# Mutating a minibinder against a Thalassotalea CIA30 family protein

The target was a CIA30 family protein from Thalassotalea.

Target sequence: MNALMKLAACILLFTLTLEARVQANEMKTVAFSDVDELQKWLVVSDTVMGGVSHGQFLLEDNNGIFFGVLSLENNGGFASIRRLFSGPVSEPAAKISIRVKGDGGRFQFRVRTNRNFDGYAYQVSFNTIENEWVTLYFEPEDFIATYRGMVLNNVPALDFSDIEQIGFLISEKQQGEFALHIHTIKFLQQ

Starting binder sequence: MSKKKYFLFSYEGVQYFAEVDENNEFYDEPDAPGILYFYAKNSDGDVVFARLNRETKILKVLQ

A model of the two together, with the target as the first chain:
Amino acid sequence: MNALMKLAACILLFTLTLEARVQANEMKTVAFSDVDELQKWLVVSDTVMGGVSHGQFLLEDNNGIFFGVLSLENNGGFASIRRLFSGPVSEPAAKISIRVKGDGGRFQFRVRTNRNFDGYAYQVSFNTIENEWVTLYFEPEDFIATYRGMVLNNVPALDFSDIEQIGFLISEKQQGEFALHIHTIKFLQQ
Amino acid sequence: MSKKKYFLFSYEGVQYFAEVDENNEFYDEPDAPGILYFYAKNSDGDVVFARLNRETKILKVLQ
């Protein structure tokens, strides 16, 4: 290998390692630039228990839009979307950020450390200001574990590397139209 | 320059997916803007016809 080829290999390796270092702070990003992302999500509403709330998830202009109408009829009152990973995130993350625009309502960001459809979730609630983009940051200790509306105190401490599902939910008797625009969800090293 | 919209919804416990662009949007009622009609399919390839009112945010599957 002559000196020019060795120099080119060193330059290529250096540029590759620099690109890797720039990406290290942002370990995993969920974004809505590709229709393949939308197909990893599910819409789950209170119809699974006999309710009549409407929920839809739309991909438009590089955003996911979670919208619909909550109804309290038939002991209902929730709508949600869930995203499944092919397995645990497995990378250590200190924070999760979400970049969202709401309608003034109060939403939950929820995570699960398994792929079970009916299991407890770790959740954190956040308020929104109508038509205003915000970036929110969460740490594991911000979440509480719940199962079917009941707070659980005897579950493992949340580790973001164990996450296998993420999602958003609206409830709390917020009857009527709702909308949440979602730009990105990021798992961050710090 | 057609912008595509992609919808996900649940109907009778089944997830449905639709791709909708400007050429597939219709009005059946001239005084009801924001109404979208589209076909959606599930993972088994079954097809439904849906009506979404974007103002009320209500989606109905039609027969």

All structures and outcomes here were computed, not measured, with each effect judged by comparing predicted interfaces.

## Round 1: Q15→F + I58→H

Q15→F + I58→H ranked far below the starting design, which remained the reference. Binder Q15, on strand 2, had packed against target L42 and V43 and hydrogen-bonded to the V43 backbone, while binder I58 only grazed target H54 and V69. Phenylalanine has no side-chain group for such a bond, but the variant could not be placed reliably, leaving the cause uncertain.

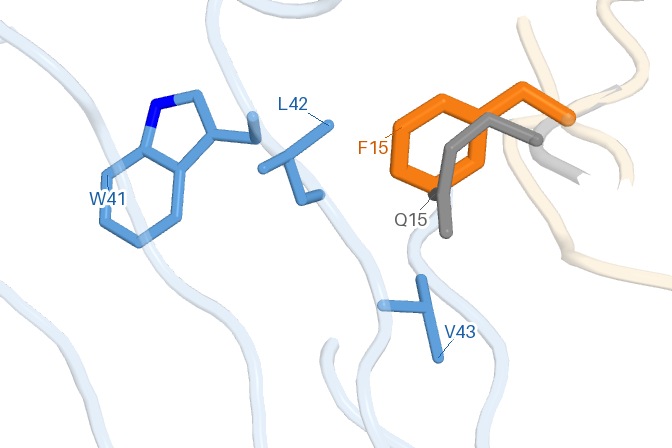
Q15→F beside target W41, L42 and V43, with the old side chain gray, the new one orange and target residues blue. Each close-up shows one of several predicted models, with close polar atoms joined by dashes; some don't hold up in repeat predictions, and the text doesn't count them.

## Round 2: K5→E + L8→E + K57→E

Predicted affinity fell sharply with K5→E + L8→E + K57→E, and no dependable binding mode emerged. Binder K5 had rested on target L58, and binder L8 had nestled among target L38, W41, L42, V43 and F57. Binder K57 had formed a salt bridge with target E177. Charge in the hydrophobic patch and repulsion from E177 were both plausible costs.

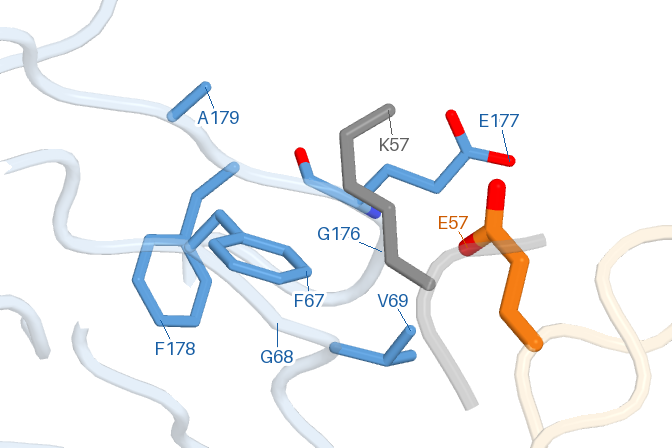
K57→E overlaid on the earlier pose, near target F67, E177 and F178.

## Round 3: N23→K

N23→K was predicted to be neutral and was not kept. Neither side chain at this binder loop position made steady contact with the target.

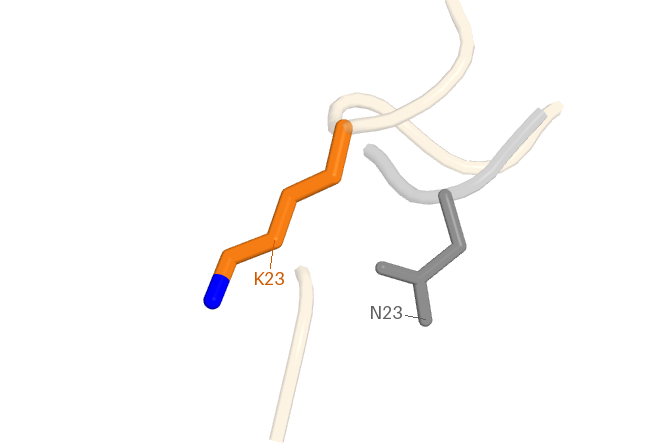
N23→K, with no target residue close enough to draw.

## Round 4: D46→K + L62→V

D46→K + L62→V scored above the reference and replaced it. Neither position touched the target consistently, before or after. Binder F7 gained packing against target F67, so the effect may have been indirect.

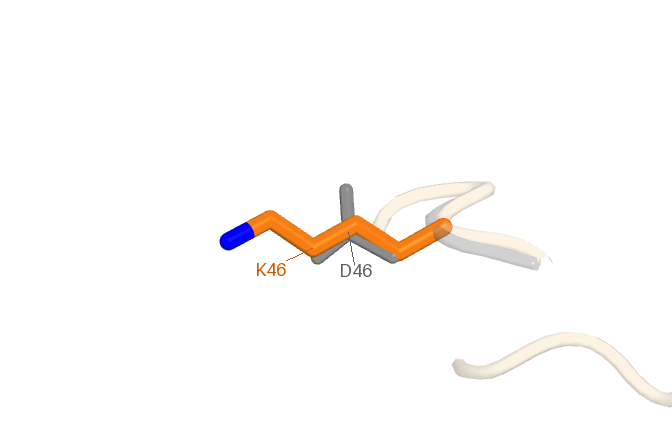
D46→K, with no target residue within drawing range.

## Round 5: K5→R + S10→E + R54→F

Predicted binding improved with K5→R + S10→E + R54→F, and all were carried forward. On binder strand 1, E10 kept serine's packing against target V43 and added a hydrogen bond to target T47, perhaps through its longer reach. Binder R5 still lay against target L58 and E60, though without the salt bridge K5 had made to E60 in the reference. Binder position 54 had no steady contact in either design, and the F7 contact with target F67 disappeared. The new hydrogen bond could explain the gain, but it was not tested alone.

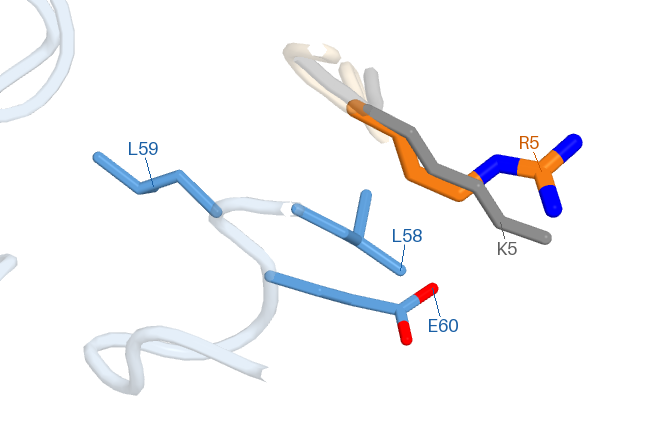
K5→R beside target L58, L59 and E60.

## Round 6: Q15→N + F17→L + N42→S

Q15→N + F17→L + N42→S ranked lower and was dropped. Binder F17, on strand 2, had covered target V35, L38 and Q39, whereas leucine reached only Q39. Binder N15 preserved the hydrogen bond to the target V43 backbone, and binder position 42 stayed out of contact. Binder R5 and Y6 also lost packing against target L58 and L59, respectively, suggesting a looser fit along strand 1.

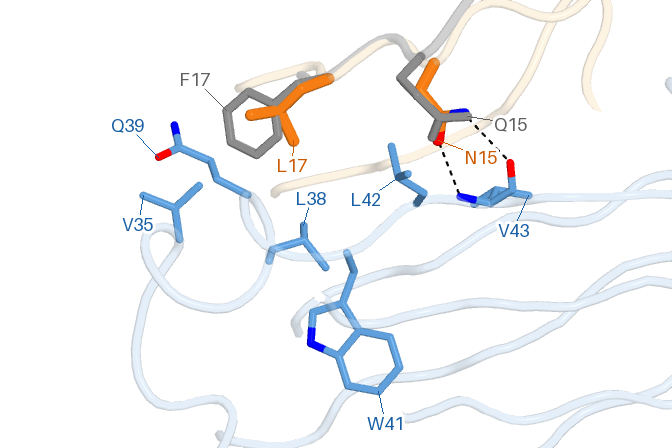
F17→L and Q15→N near target V35, L38, Q39, L42 and V43.

## Round 7: Y6→I + F17→Y + L59→Y

Y6→I + F17→Y + L59→Y was predicted to be strongly deleterious. Binder Y6 had packed on target V35 and L59, pairing backbones with the latter. Binder L59 had leaned on target Q56, with a backbone hydrogen bond to target H54. The mutations reshaped both side chains and added a hydroxyl at binder position 17, near target V35 and L38. Without a trustworthy model of the complex, none could be singled out.

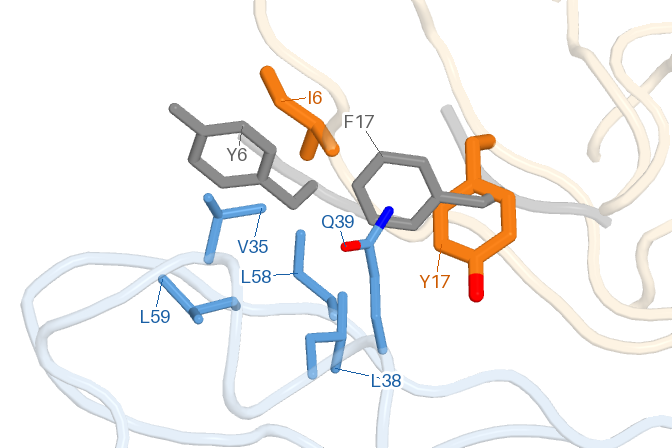
Y6→I and F17→Y overlaid on the earlier pose, near target V35, L38, Q39 and L59.

## Round 8: Q15→N + I35→V

Q15→N + I35→V left predicted binding essentially unchanged, so the reference stood. The shorter amide of binder N15 still touched target L42 and bonded to the V43 backbone. Binder position 35 made no steady contact, and binder E10 picked up a hydrogen bond to target S45. This suggested that Q15→N had not been the main liability in round 6.

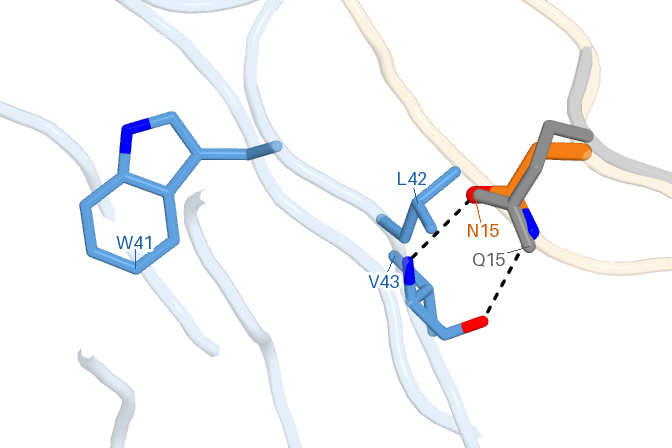
Q15→N beside target W41, L42 and V43.

## Round 9: N24→T + A32→P

N24→T + A32→P scored about level with the reference and was set aside. Both positions lay in binder loops without lasting target contact, which may explain why even proline was tolerated.

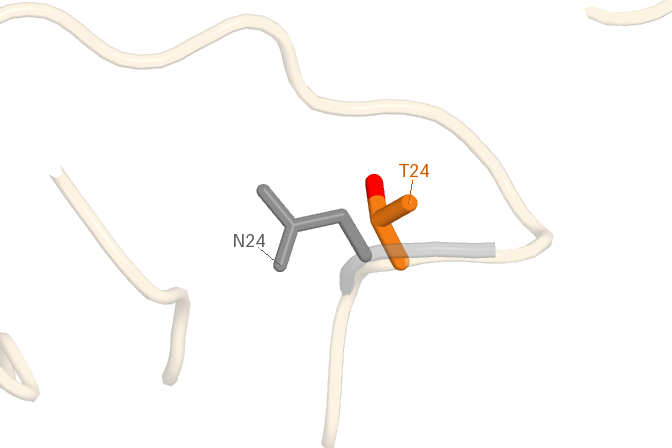
N24→T, with no target residue near enough to show.

## Round 10: N24→T + I35→V

Predicted affinity held steady with N24→T + I35→V, and neither was retained. Neither position engaged the target, and new packing between binder K57 and target E177 brought no evident benefit.

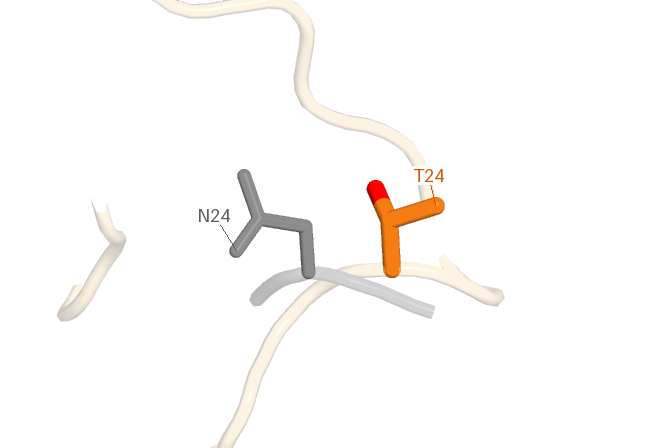
N24→T, with no target residue in drawing range.

## Round 11: K3→R + L59→N

K3→R + L59→N reduced predicted binding and was discarded. Binder R3 kept the salt bridge to target D61. Binder N59 retained leucine's contacts and added a hydrogen bond to target H54. Binder E10 and K57 also gained hydrogen bonds, to target S45 and Q56, while binder F17 lost its packing on target L38. The contacts did not clearly explain the decline, but extra hydrogen bonds were no guarantee of a better prediction.

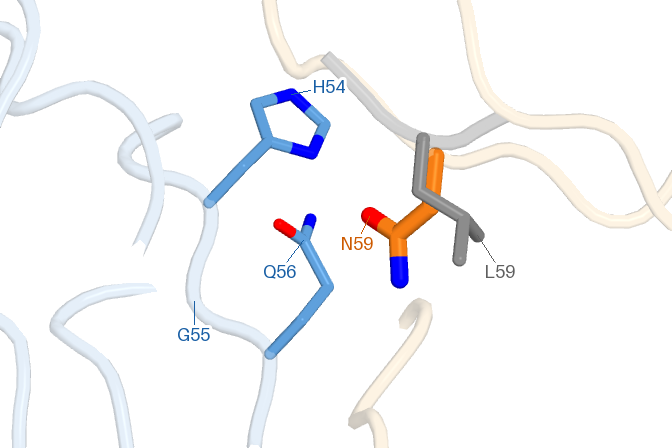
L59→N beside target H54, G55 and Q56.

## Round 12: L8→P + E10→S + L59→A

L8→P + E10→S + L59→A scored far below the reference, with no credible docked arrangement. Binder L8 had paired its backbone with target F57, and proline, lacking an amide hydrogen, probably disrupted that pairing. The other mutations removed the glutamate that bonded to target T47 and trimmed the side chain lying on target Q56.

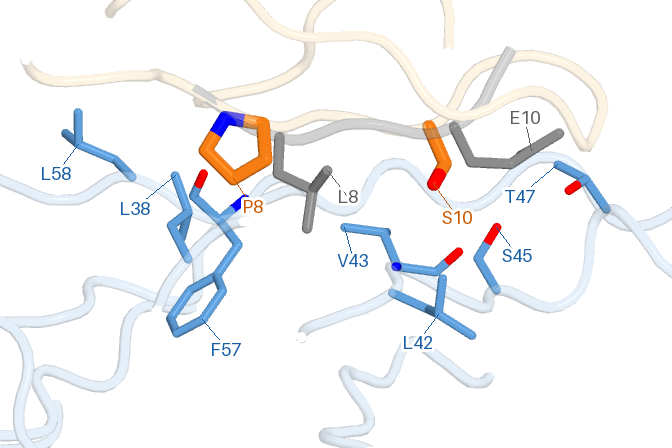
L8→P and E10→S overlaid on the earlier pose, near target L38, V43, T47 and F57.

## Round 13: Q15→S + I58→N

With Q15→S + I58→N, predicted affinity dropped steeply and the binder's placement became uncertain. Serine may have been too short to reach the target V43 backbone, and asparagine replaced a hydrophobic side chain that had packed on target H54. As in round 1, binder positions 15 and 58 changed together, so either could have been responsible.

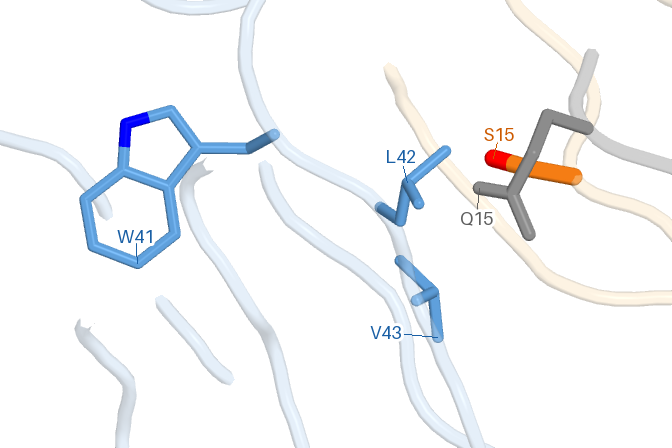
Q15→S beside target W41, L42 and V43.

## Round 14: L8→F + F9→K

L8→F + F9→K ranked much lower and yielded no reliable complex. Phenylalanine may have been too bulky for the site that binder L8 filled between target L38, V43 and F57. Binder F9 had only brushed target V43, G55 and Q56, but lysine there could have destabilized the binder's own strand.

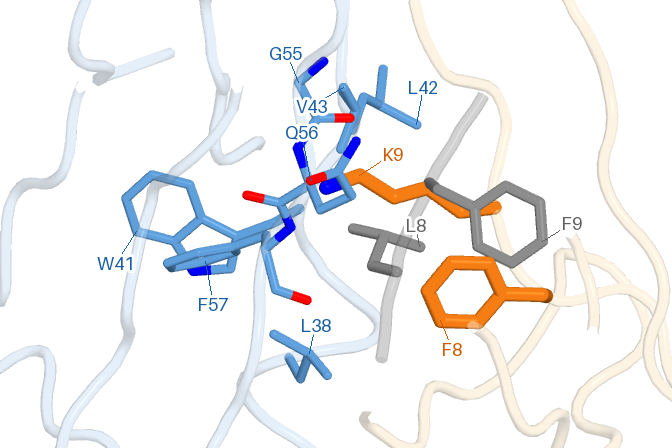
L8→F and F9→K overlaid on the earlier pose, near target L38, V43, Q56 and F57.

## Round 15: Y11→H + F17→I

Y11→H + F17→I was predicted to be beneficial and became the reference. Binder position 11 had no steady contact either way, and I17 packed only on target L38, where phenylalanine had also reached V35 and Q39. The contacts therefore did not explain the gain. Isoleucine's β-branched shape may have suited the strand better than leucine had, although Y11→H could also have contributed.

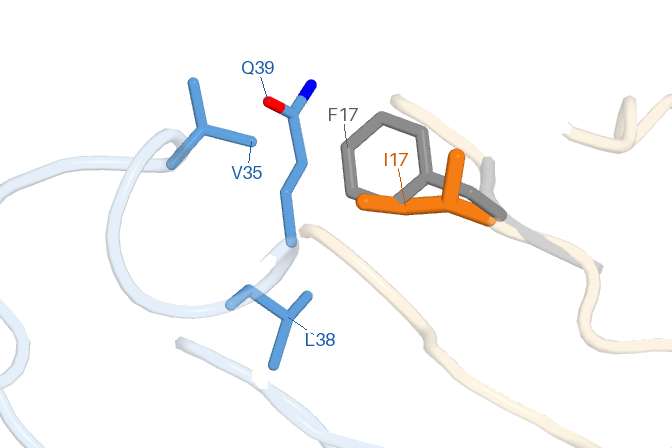
F17→I beside target V35, L38 and Q39.

## Round 16: L52→V

Predicted affinity rose with L52→V alone, and it was adopted. Valine, on binder strand 4, kept the packing against target F67, while binder K57 gained contact with target F178. The smaller, strand-favoring side chain may have let this part of the binder settle more closely.

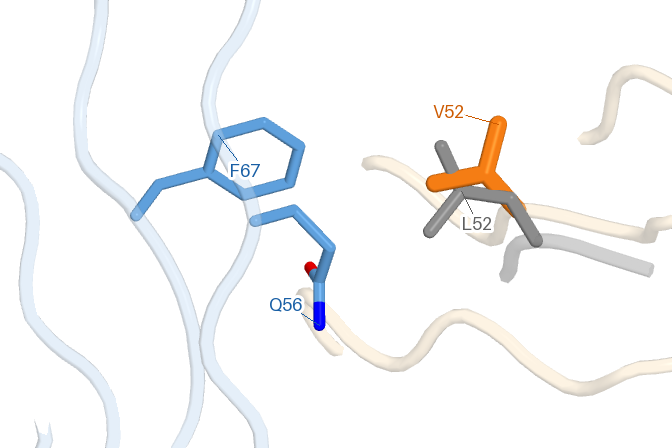
L52→V beside target Q56 and F67.

## Round 17: K57→L

K57→L was predicted to be neutral, so lysine stayed. Leucine, on binder strand 5, still packed on target F67, G68 and E177, but lost the E177 salt bridge and the F178 contact. Lysine's aliphatic stem therefore seemed to matter more than its charge.

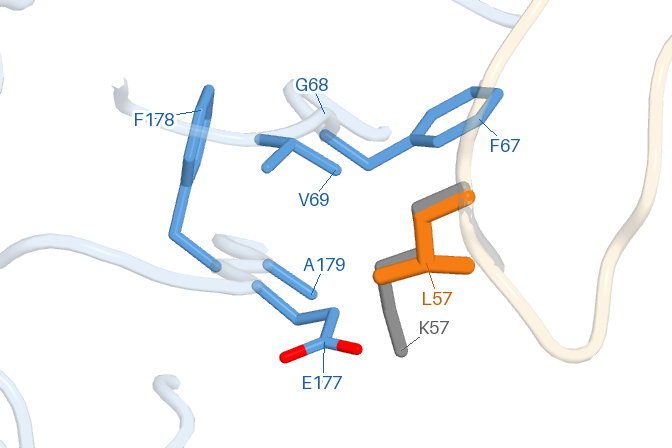
K57→L beside target F67, G68, E177 and F178.

## Round 18: E10→M + I17→L + V52→L

E10→M + I17→L + V52→L greatly reduced predicted binding and was rejected. Binder M10 lost the hydrogen bond to target T47 and only skimmed V43, T47 and V48. Binder L17 touched target V35 and Q39 but, as in round 6, missed L38. Binder L52 still met target F67, while binder K57 lost target F178, reversing the change of round 16. Each may have contributed.

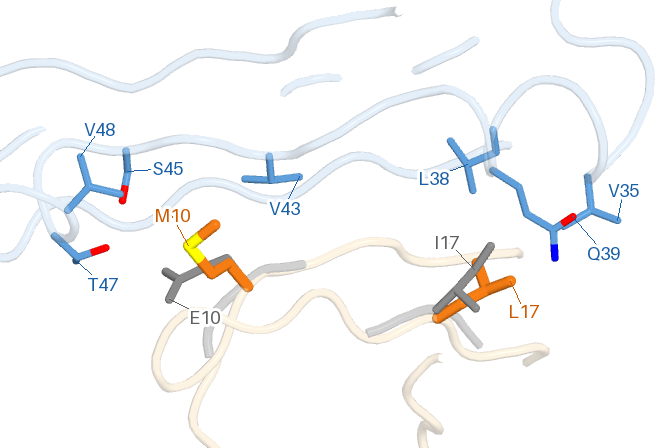
E10→M and I17→L near target V35, L38, Q39, V43 and T47.

## What this target wants from a binder

The best design came from round 16. It carried K5→R + S10→E + Y11→H + F17→I + D46→K + L52→V + R54→F + L62→V and ranked far above the start, with a confidently predicted interface.

Final binder sequence: MSKKRYFLFEHEGVQYIAEVDENNEFYDEPDAPGILYFYAKNSDGKVVFARVNFETKILKVVQ

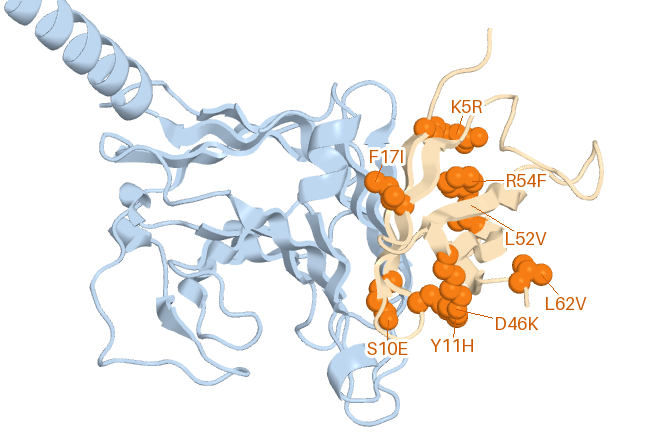
The final complex, with the target pale blue, the binder pale orange and side chains that differ from the start as orange spheres.

The predictions favored a binder strand whose Y6 and L8 paired backbones with target L59 and F57, with L8 filling the hydrophobic patch around target L38, W41, L42 and V43. In the final model, binder K3 and R5 formed salt bridges with target D61 and E60, and binder E10 hydrogen-bonded to target T47.

Elsewhere on the binder, they favored an amide at 15 for the target V43 backbone, isoleucine at 17 against target L38, and valine at 52 against target F67. Position 57 accepted either lysine or leucine, and hydrophobic residues at 58 and 59 covered target H54, V69 and Q56.

The predictions disfavored designs with charge, proline or an aromatic ring at binder position 8, leucine at 17, glutamate at 57, or replacements for I58 or L59. Those mutations were only tried in combination, so each warning is less certain than the predicted preference for valine over leucine at 52.